Substitutions in an antibody Fv against a Clostridium SipL SPOCS domain-containing protein

A glutamate on one strand of the target, a SipL SPOCS domain-containing protein from Clostridium, marks the binding site by accepting hydrogen bonds from the backbone of the antibody's CDR-H3 loop. All structures and outcomes here are computed predictions, unverified by measurement.

Target: MKDYNIAVNGLTASEKVSRNLRNIPHSKIEQSNILRLSYMPYEVSKILSVNIGISIKTFKKTKLDKGCKVNIIGFRNIDINYLASDSDKEVHELKYKIPFSTELSYNYNDIKVKNVYVPVDKLQLKILDPKQLILETRVYVAPVVL

Starting Fv: VH: QVQLQESGPGLVKPSETLSLTCTVSGFSISQHGWHWVRQAPGKGLEWLGVIFNSGYIYYNTPFTSRLTISVDTSKNQFSLKLSSVTAADTAVYYCARTGFMKLDHWGQGTLVTVSS VL: EIVLTQSPDFQSVTPKEKVTITCRASQSVGNYLHWYQQKPDQSPKLLIKHATTLESGIPSRFSGSGSGTDFTLTINSLEAEDAATYYCQQTYSQPFTFGQGTKLEIK

This is the structural model for those sequences.
């Protein structure tokens, strides 16, 4: 069910995530972040939509005595459209770039990481007070290896 | 698996400060919201407050002058201090975690008795 | 502050029967309403999240319904182990208040 008329874009259905990650090493990251509006002149009355995208900053393999570790650093790119009051016809926009990081271990060190698959299957955004939002996400991180 | 465990003195004298610590294992304290809830003997659940590692804190109105909640990320712990206690503060104190705006993990609770 | 009023405060119920517990909010909480079960001498356990969604590992005889101000917890075919106190909680607006509780006993 939608979160009371908030349009959420950028999610991958949990069933699809489960299928795509079957037998693939991955991390699950659940995070709650407070988003502050202290830089903005408007208070949030109503959230209309939220978009989430993923960008990867780095992924780095490090050799170990046996096997290797892959460290991944990326961002959740969040775009929020909101109204400042019930009578406000103007849509205001907030943008946030929120980091995540994780590390996966492999028993072999001859892997090559081609890319990183980072689906988001859950997002919840809520007003805590007029100047603060809580964002909660569930993100999976799977290195794509050859 | 996430585990929360309350610790602290079970007996506190009136007018002193009640101090409890919740130790979190199996999950990073920096990634969620962390709550204190109490239950006086034979009574219902009373929400006390929440803290996030970002520094966001909210205290329930009756406790704003007496309650302090803090987090220690290096120890993966968060704490409660309630000053100027009376017998009315006798309760089982629970720590709990927020996941997607609900309390999805709870400690086992610790009884604190306020008595001379 | 949002007040949650549960009904009934207490109910004695025969095994295998259907039990209905209600929670009424003093203002709309959308679907930010959750149900917890607390057995004697235990900590609360999440049963129903966001009004209608069953928490993983909870028996299917539990269900939740409602939105806004009026919410219902239903236990179809009550089992002996369901004897407990049930609490609703809203997380729509701070403070995140609980209802007063509903104690179920088995006849």
């Amino acid at each position: 069910m939608k979160d009371y008329n908030i349009a959420v874009n950028g999610l991958t259905a949990s069933e699809k995530v489960s299928r795509n990650l079957r037998n693939i090493p991955h991390s699950k990251i659940e995070q709650s972040n407070i988003l502050r509006l202290s830089y903005m002149p408007y208070e949030v009355s109503k959230i209309l939509s939220v978009n989430i995208g993923i960008s990867i900053k780095t992924f780095k393999k490090t050799k170990l005595d046996k096997g290797c570790k892959v460290n991944i650093i990326g961002f959740r790119n969040i775009d929020i459209n909101y109204l400042a009051s019930d009578s406000d016809k103007e849509v205001h926009e907030l943008k946030y770039k929120i980091p995540f990081s994780t590390e996966l271990s492999y028993n072999y060190n001859d892997i090559k990481v081609k890319n990183v698959y980072v689906p988001v299957d859950k997002l919840q955004l809520k007003i805590l007070d007029p100047k603060q939002l809580i964002l909660e996400t569930r993100v999976y991180v799977a290195p794509v290896v050859l | 698996q996430v585990q929360l465990q309350e610790s602290g003195p079970g007996l506190v004298k009136p007018s002193e400060t009640l101090s409890l610590t919740c130790t979190v294992s199996g999950f990073s304290i920096s990634q969620h919201g962390w709550h204190w809830v109490r239950q006086a003997p034979g009574k219902g659940l009373e929400w006390l407050g929440v803290i996030f590692n970002s520094g966001y804190i909210y205290y329930n109105t009756p406790f704003t002058s007496r309650l302090t909640i803090s987090v220690d990320t290096s120890k993966n712990q968060f704490s409660l201090k309630l000053s100027s206690v009376t017998a009315a503060d006798t309760a089982v104190y629970y720590c709990a975690r927020t996941g997607f705006m609900k309390l999805d993990h709870w400690g086992q609770g610790t009884l604190v008795t306020v008595s001379s | 502050e949002i007040v949650l009023t549960q009904s009934p405060d207490f109910q004695s119920v025969t095994p295998k029967e259907k039990v209905t517990i209600t929670c009424r909010a003093s203002q709309s909480v959308g679907n930010y309403l959750h149900w917890y079960q607390q057995k004697p001498d235990q900590s609360p356990k999440l049963l129903i999240k966001h009004a209608t969604t069953l928490e993983s590992g909870i028996p299917s005889r539990f269900s939740g319904s409602g939105s806004g101000t009026d919410f219902t917890l239903t236990i179809n075919s009550l089992e002996a182990e369901d004897a407990a106190t049930y609490y609703c909680q809203q997380t729509y607006s701070q403070p995140f208040t609980f209802g007063q509780g509903t104690k179920l006993e088995i006849k």

Residues are numbered sequentially along each chain. That glutamate, target Glu136, meets heavy-chain Phe100 and Met101. Heavy-chain Phe52 and Tyr56 cover a hydrophobic patch formed by target Ile34, Leu128 and Ile134, while the light chain reaches target Tyr4, Gln124 and Lys126. Each variant is built on and compared with the baseline, the best design so far.

1. With asparagine in place of light-chain Thr91, the predicted outcome for target engagement is a large loss. This CDR-L3 threonine only grazes target Lys126, yet the variant cannot be placed reliably on the target. Direct contacts do not explain the loss; the branched threonine may help shape the loop. The baseline stands.

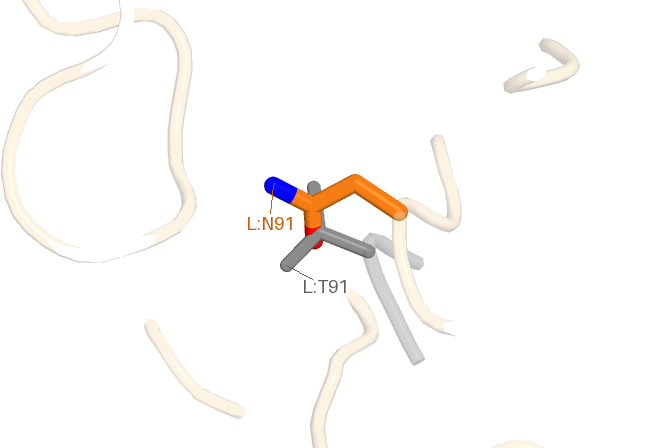
Asparagine (orange) in place of light-chain Thr91 (gray), with no target residue, blue in other close-ups, near enough to be drawn. In every panel, a dashed line is a polar contact in that particular model; the discussion ignores those that don't recur across predictions.

2. The variant with glutamate in place of light-chain Tyr32 is predicted to bind about as well as the baseline. In CDR-L1, ring packing against target Lys126 gives way to a salt bridge with the same lysine. Light-chain His50 loses its hydrogen bond to target Gln124, and light-chain Tyr92 its packing on the lysine, which may offset the charge pairing. Tyrosine stays.

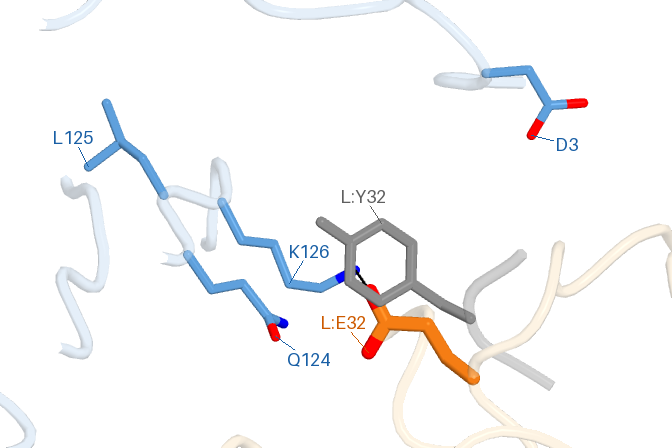
Glutamate in place of light-chain Tyr32, with target Asp3, Gln124, Leu125 and Lys126.

3. Leucine in place of heavy-chain Gly99 makes the modelled antibody stickier toward the target. The CDR-H3 glycine hardly reaches target Glu136, whereas leucine rests against target Glu30, probably filling unused space. Heavy-chain Lys102 also no longer sits near target Lys122, which may ease repulsion, although light-chain Tyr92 stops packing against target Lys126. This variant becomes the baseline.

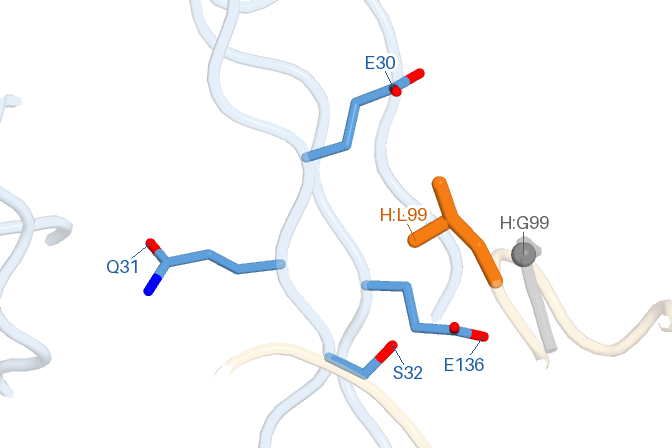
Leucine in place of heavy-chain Gly99, with target Glu30, Gln31, Ser32 and Glu136.

4. Tyrosine in place of heavy-chain Gln31 is expected to leave the antibody far less potent at binding. The CDR-H1 glutamine shares a backbone-to-backbone hydrogen bond with target Ser32, and the variant has no dependable bound arrangement. A bulky ring may not fit where the main chains approach so closely. The substitution is dropped.

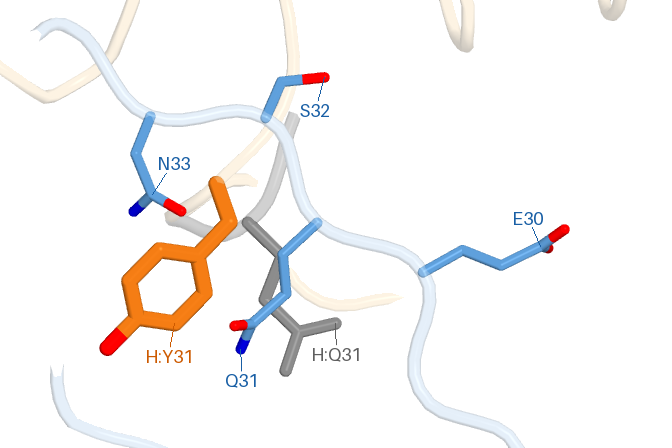
Tyrosine in place of heavy-chain Gln31, with target Glu30, Gln31, Ser32 and Asn33.

5. For tryptophan in place of heavy-chain Met101, the computed result is a steep loss of engagement. Methionine lies against target Lys126 and Ile134 while its backbone bonds to target Glu136. The variant's position on the target is uncertain, suggesting that a rigid indole cannot occupy the space used by a slender, flexible side chain. Methionine stays.

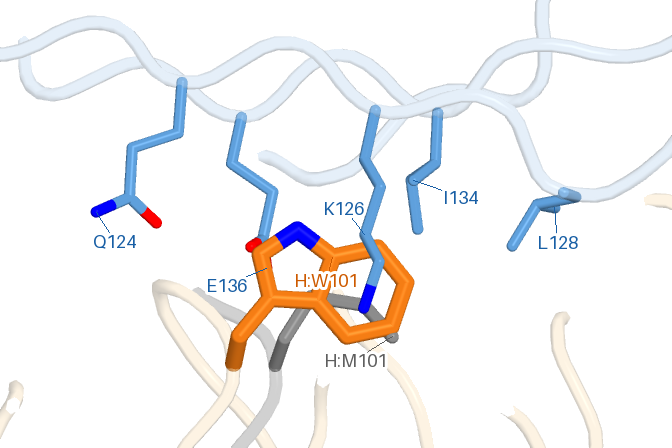
Tryptophan in place of heavy-chain Met101, with target Gln124, Lys126, Leu128, Ile134 and Glu136.

6. The variant with tyrosine in place of light-chain Asn31, set against the baseline, is predicted to be a roughly equivalent binder. In the baseline, this CDR-L1 asparagine has no lasting target contact. Tyrosine packs against target Tyr4, but neighbouring light-chain Tyr32 loses its packing with target Gln124, so the effects may cancel. The baseline is unchanged.

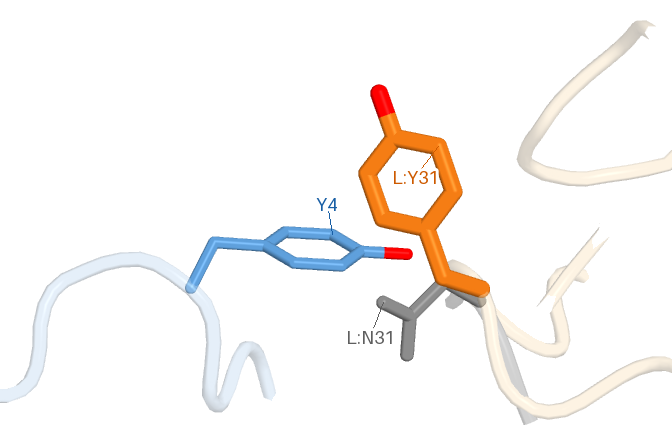
Tyrosine in place of light-chain Asn31, with target Tyr4.

7. Histidine in place of heavy-chain Phe100 renders the modelled antibody much less sticky. Phenylalanine nestles among target Lys122, Gln124, Glu136 and Thr137, with its backbone bonded to the glutamate. No trustworthy complex emerges with histidine. Although these target residues are polar, their carbon segments plausibly suit a hydrophobic ring better than a smaller, polar one. Phenylalanine is retained.

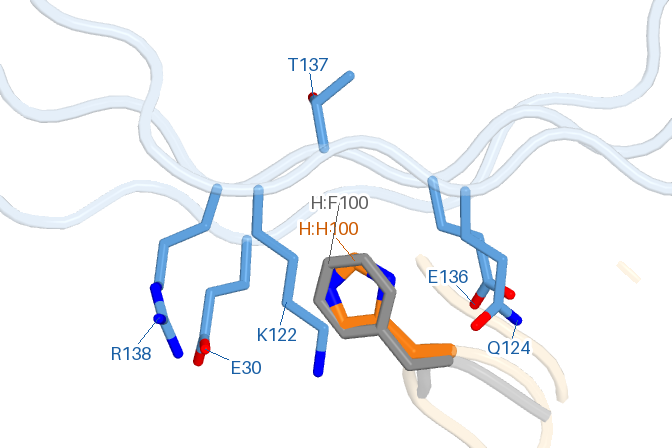
Histidine in place of heavy-chain Phe100, laid onto the earlier design's pose, with target Glu30, Lys122, Gln124, Glu136, Thr137 and Arg138.

8. Tryptophan in place of light-chain Gln94 is expected to reduce binding potency sharply. The CDR-L3 glutamine merely brushes target Leu128, and the variant has no well-defined binding mode. So light a contact does not account for the loss, though the large ring might crowd the interface or distort the loop. Glutamine stays.

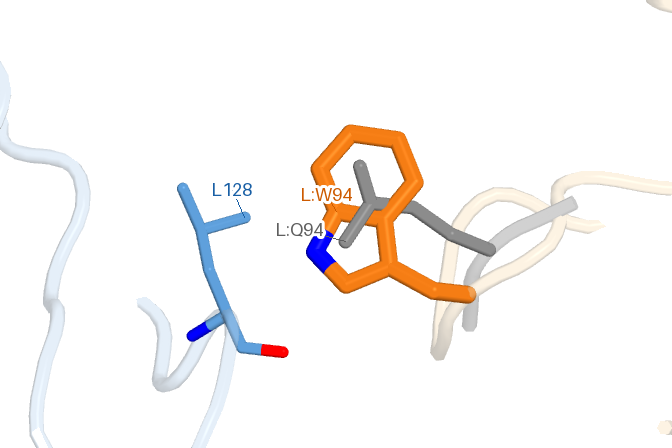
Tryptophan in place of light-chain Gln94, with target Leu128.

9. With phenylalanine in place of heavy-chain Gln31, the predicted outcome is a large loss of engagement. The baseline's main-chain bond to target Ser32 gives way to an uncertain placement of the whole antibody. Because phenylalanine and tyrosine fare alike, the ring is a likelier cause than the tyrosine hydroxyl. The baseline stands.

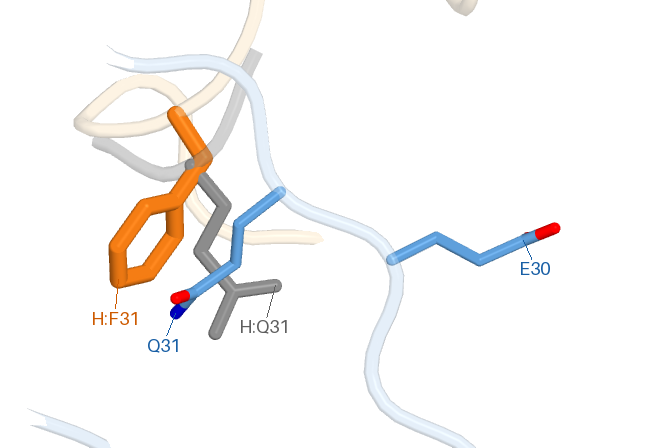
Phenylalanine in place of heavy-chain Gln31, with target Glu30 and Gln31.

10. The variant with glutamine in place of light-chain Asn31 is computed to bind about as strongly as the baseline. Neither amide touches the target consistently, and light-chain Tyr32 again loses its packing with target Gln124. Together with variant 6, this suggests a tolerant position at the rim of the site. Asparagine is retained.

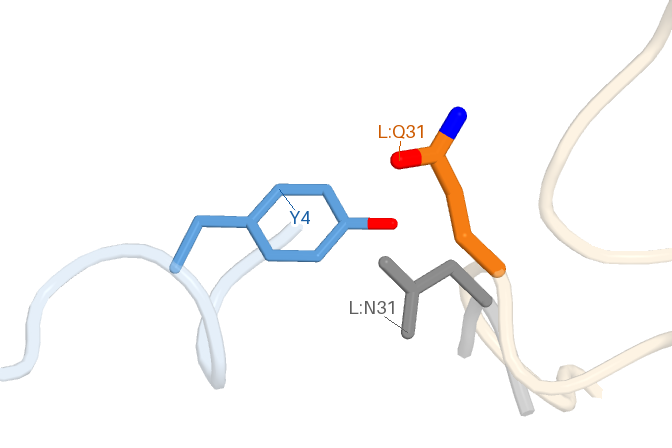
Glutamine in place of light-chain Asn31, with target Tyr4.

11. Asparagine in place of heavy-chain Gln31, together with glycine in place of heavy-chain Ser54, makes the modelled antibody stickier. The shorter amide keeps the main-chain bond to target Ser32 and adds packing against target Gln31. In CDR-H2, glycine gives up the serine's contact with target Ile34 and its backbone bond to target Arg36. Heavy-chain Phe52 leaves target Ser32 and, with heavy-chain Tyr58, takes over the packing on target Leu128 from heavy-chain Tyr56. Heavy-chain Tyr58 also gains a hydrogen bond to target Asp129. A flexible glycine may let the loop resettle, but neither substitution can be credited alone. Both enter the baseline.

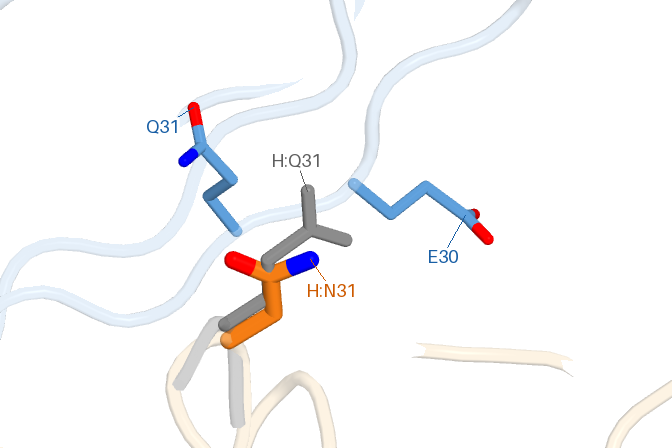
Asparagine in place of heavy-chain Gln31, with target Glu30 and Gln31.

12. Glutamate in place of heavy-chain Gly55 is expected to make the antibody a more potent binder. Where glycine has no stable contact, the carboxylate forms a salt bridge with target Arg36, a likely source of the gain. Heavy-chain Asn53 also gains packing against target Ile34, and heavy-chain Asn31 trades its main-chain bond for side-chain hydrogen bonds to the backbone of target Glu30 and Ser32. The glutamate is carried forward.

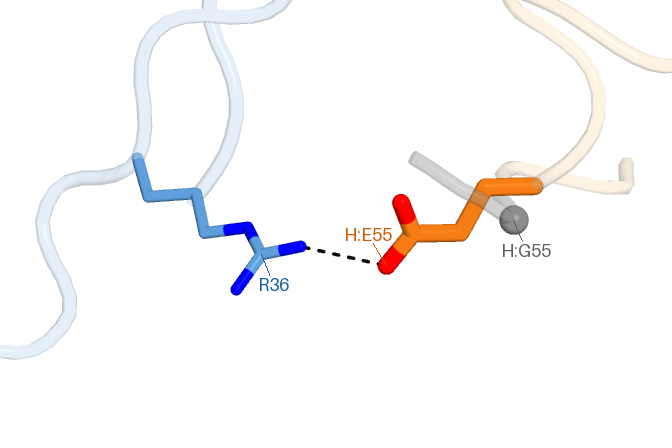
Glutamate in place of heavy-chain Gly55, with target Arg36.

13. For lysine in place of heavy-chain Asn31, the computed result is a loss of engagement. Asparagine bonds to the backbone of target Glu30 and Ser32 and lies against target Gln31, which lysine only skims. Heavy-chain His32 picks up packing on that glutamine, while light-chain Tyr32 loses it on target Gln124. A long, charged side chain probably cannot reproduce the short amide's hydrogen bonding. Asparagine stays.

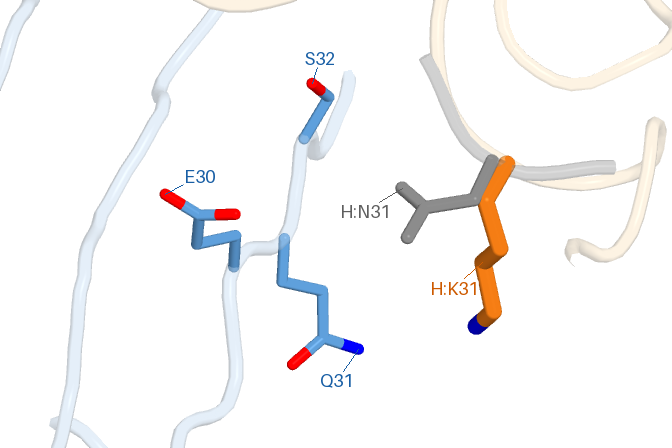
Lysine in place of heavy-chain Asn31, with target Glu30, Gln31 and Ser32.

14. The variant with tyrosine in place of light-chain Phe96 is predicted to bind on a par with the baseline. The CDR-L3 phenylalanine makes no persistent target contact, and tyrosine just reaches target Leu128. Heavy-chain His32 and Asn53 gain packing against target Glu30 and Ser32, respectively, without evident benefit. The substitution is not kept.

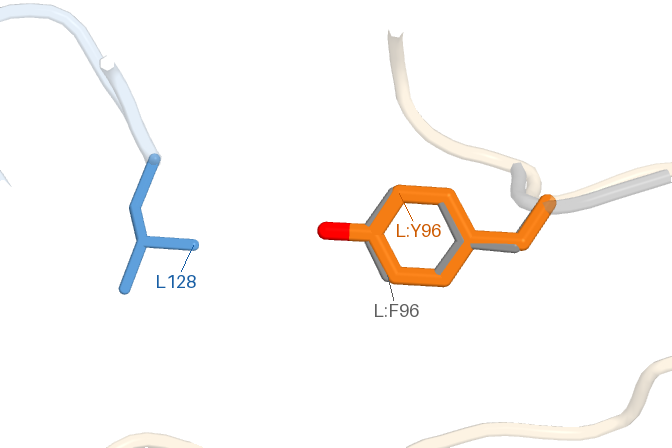
Tyrosine in place of light-chain Phe96, with target Leu128.

The best design overall is variant 12, which carries heavy-chain Asn31, Gly54, Glu55 and Leu99 with the starting light chain. It is predicted to bind far better than the starting Fv, and its interface is modelled with confidence.

Final Fv: VH: QVQLQESGPGLVKPSETLSLTCTVSGFSISNHGWHWVRQAPGKGLEWLGVIFNGEYIYYNTPFTSRLTISVDTSKNQFSLKLSSVTAADTAVYYCARTLFMKLDHWGQGTLVTVSS VL: EIVLTQSPDFQSVTPKEKVTITCRASQSVGNYLHWYQQKPDQSPKLLIKHATTLESGIPSRFSGSGSGTDFTLTINSLEAEDAATYYCQQTYSQPFTFGQGTKLEIK

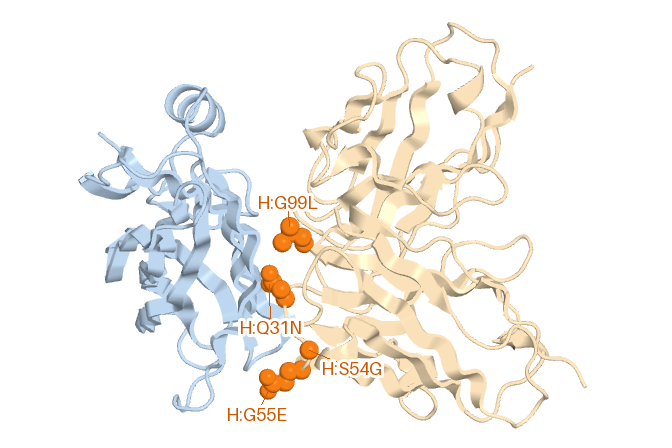
The whole final complex, with the target pale blue, the antibody pale orange and the side chains that differ from the start as orange spheres.

Against this target, the predictions favor a hydrophobic CDR-H3 whose backbone bonds to target Gln124 and Glu136. Heavy-chain Leu99 supplies an aliphatic side chain against target Glu30, heavy-chain Phe100 a nonpolar ring, and heavy-chain Met101 a flexible chain beside target Lys126. They also favor a neutral amide at heavy-chain position 31, next to the target's backbone, and an acid at heavy-chain position 55, opposite target Arg36. Glycine at heavy-chain position 54 is supported only in combination with heavy-chain Asn31. Aromatic heavy-chain residues 52, 56 and 58 cover the hydrophobic patch, though no variant tests them.

The predictions disfavor aromatic rings or lysine at heavy-chain position 31, histidine at heavy-chain 100 and tryptophan at heavy-chain 101. The light chain supports the interface at target Gln124 and Lys126, and tolerates the substitutions tried at its positions 31, 32 and 96 without gain. Asparagine at light-chain 91 and tryptophan at light-chain 94 are strongly disfavored, so a residue with little target contact is not necessarily free to change.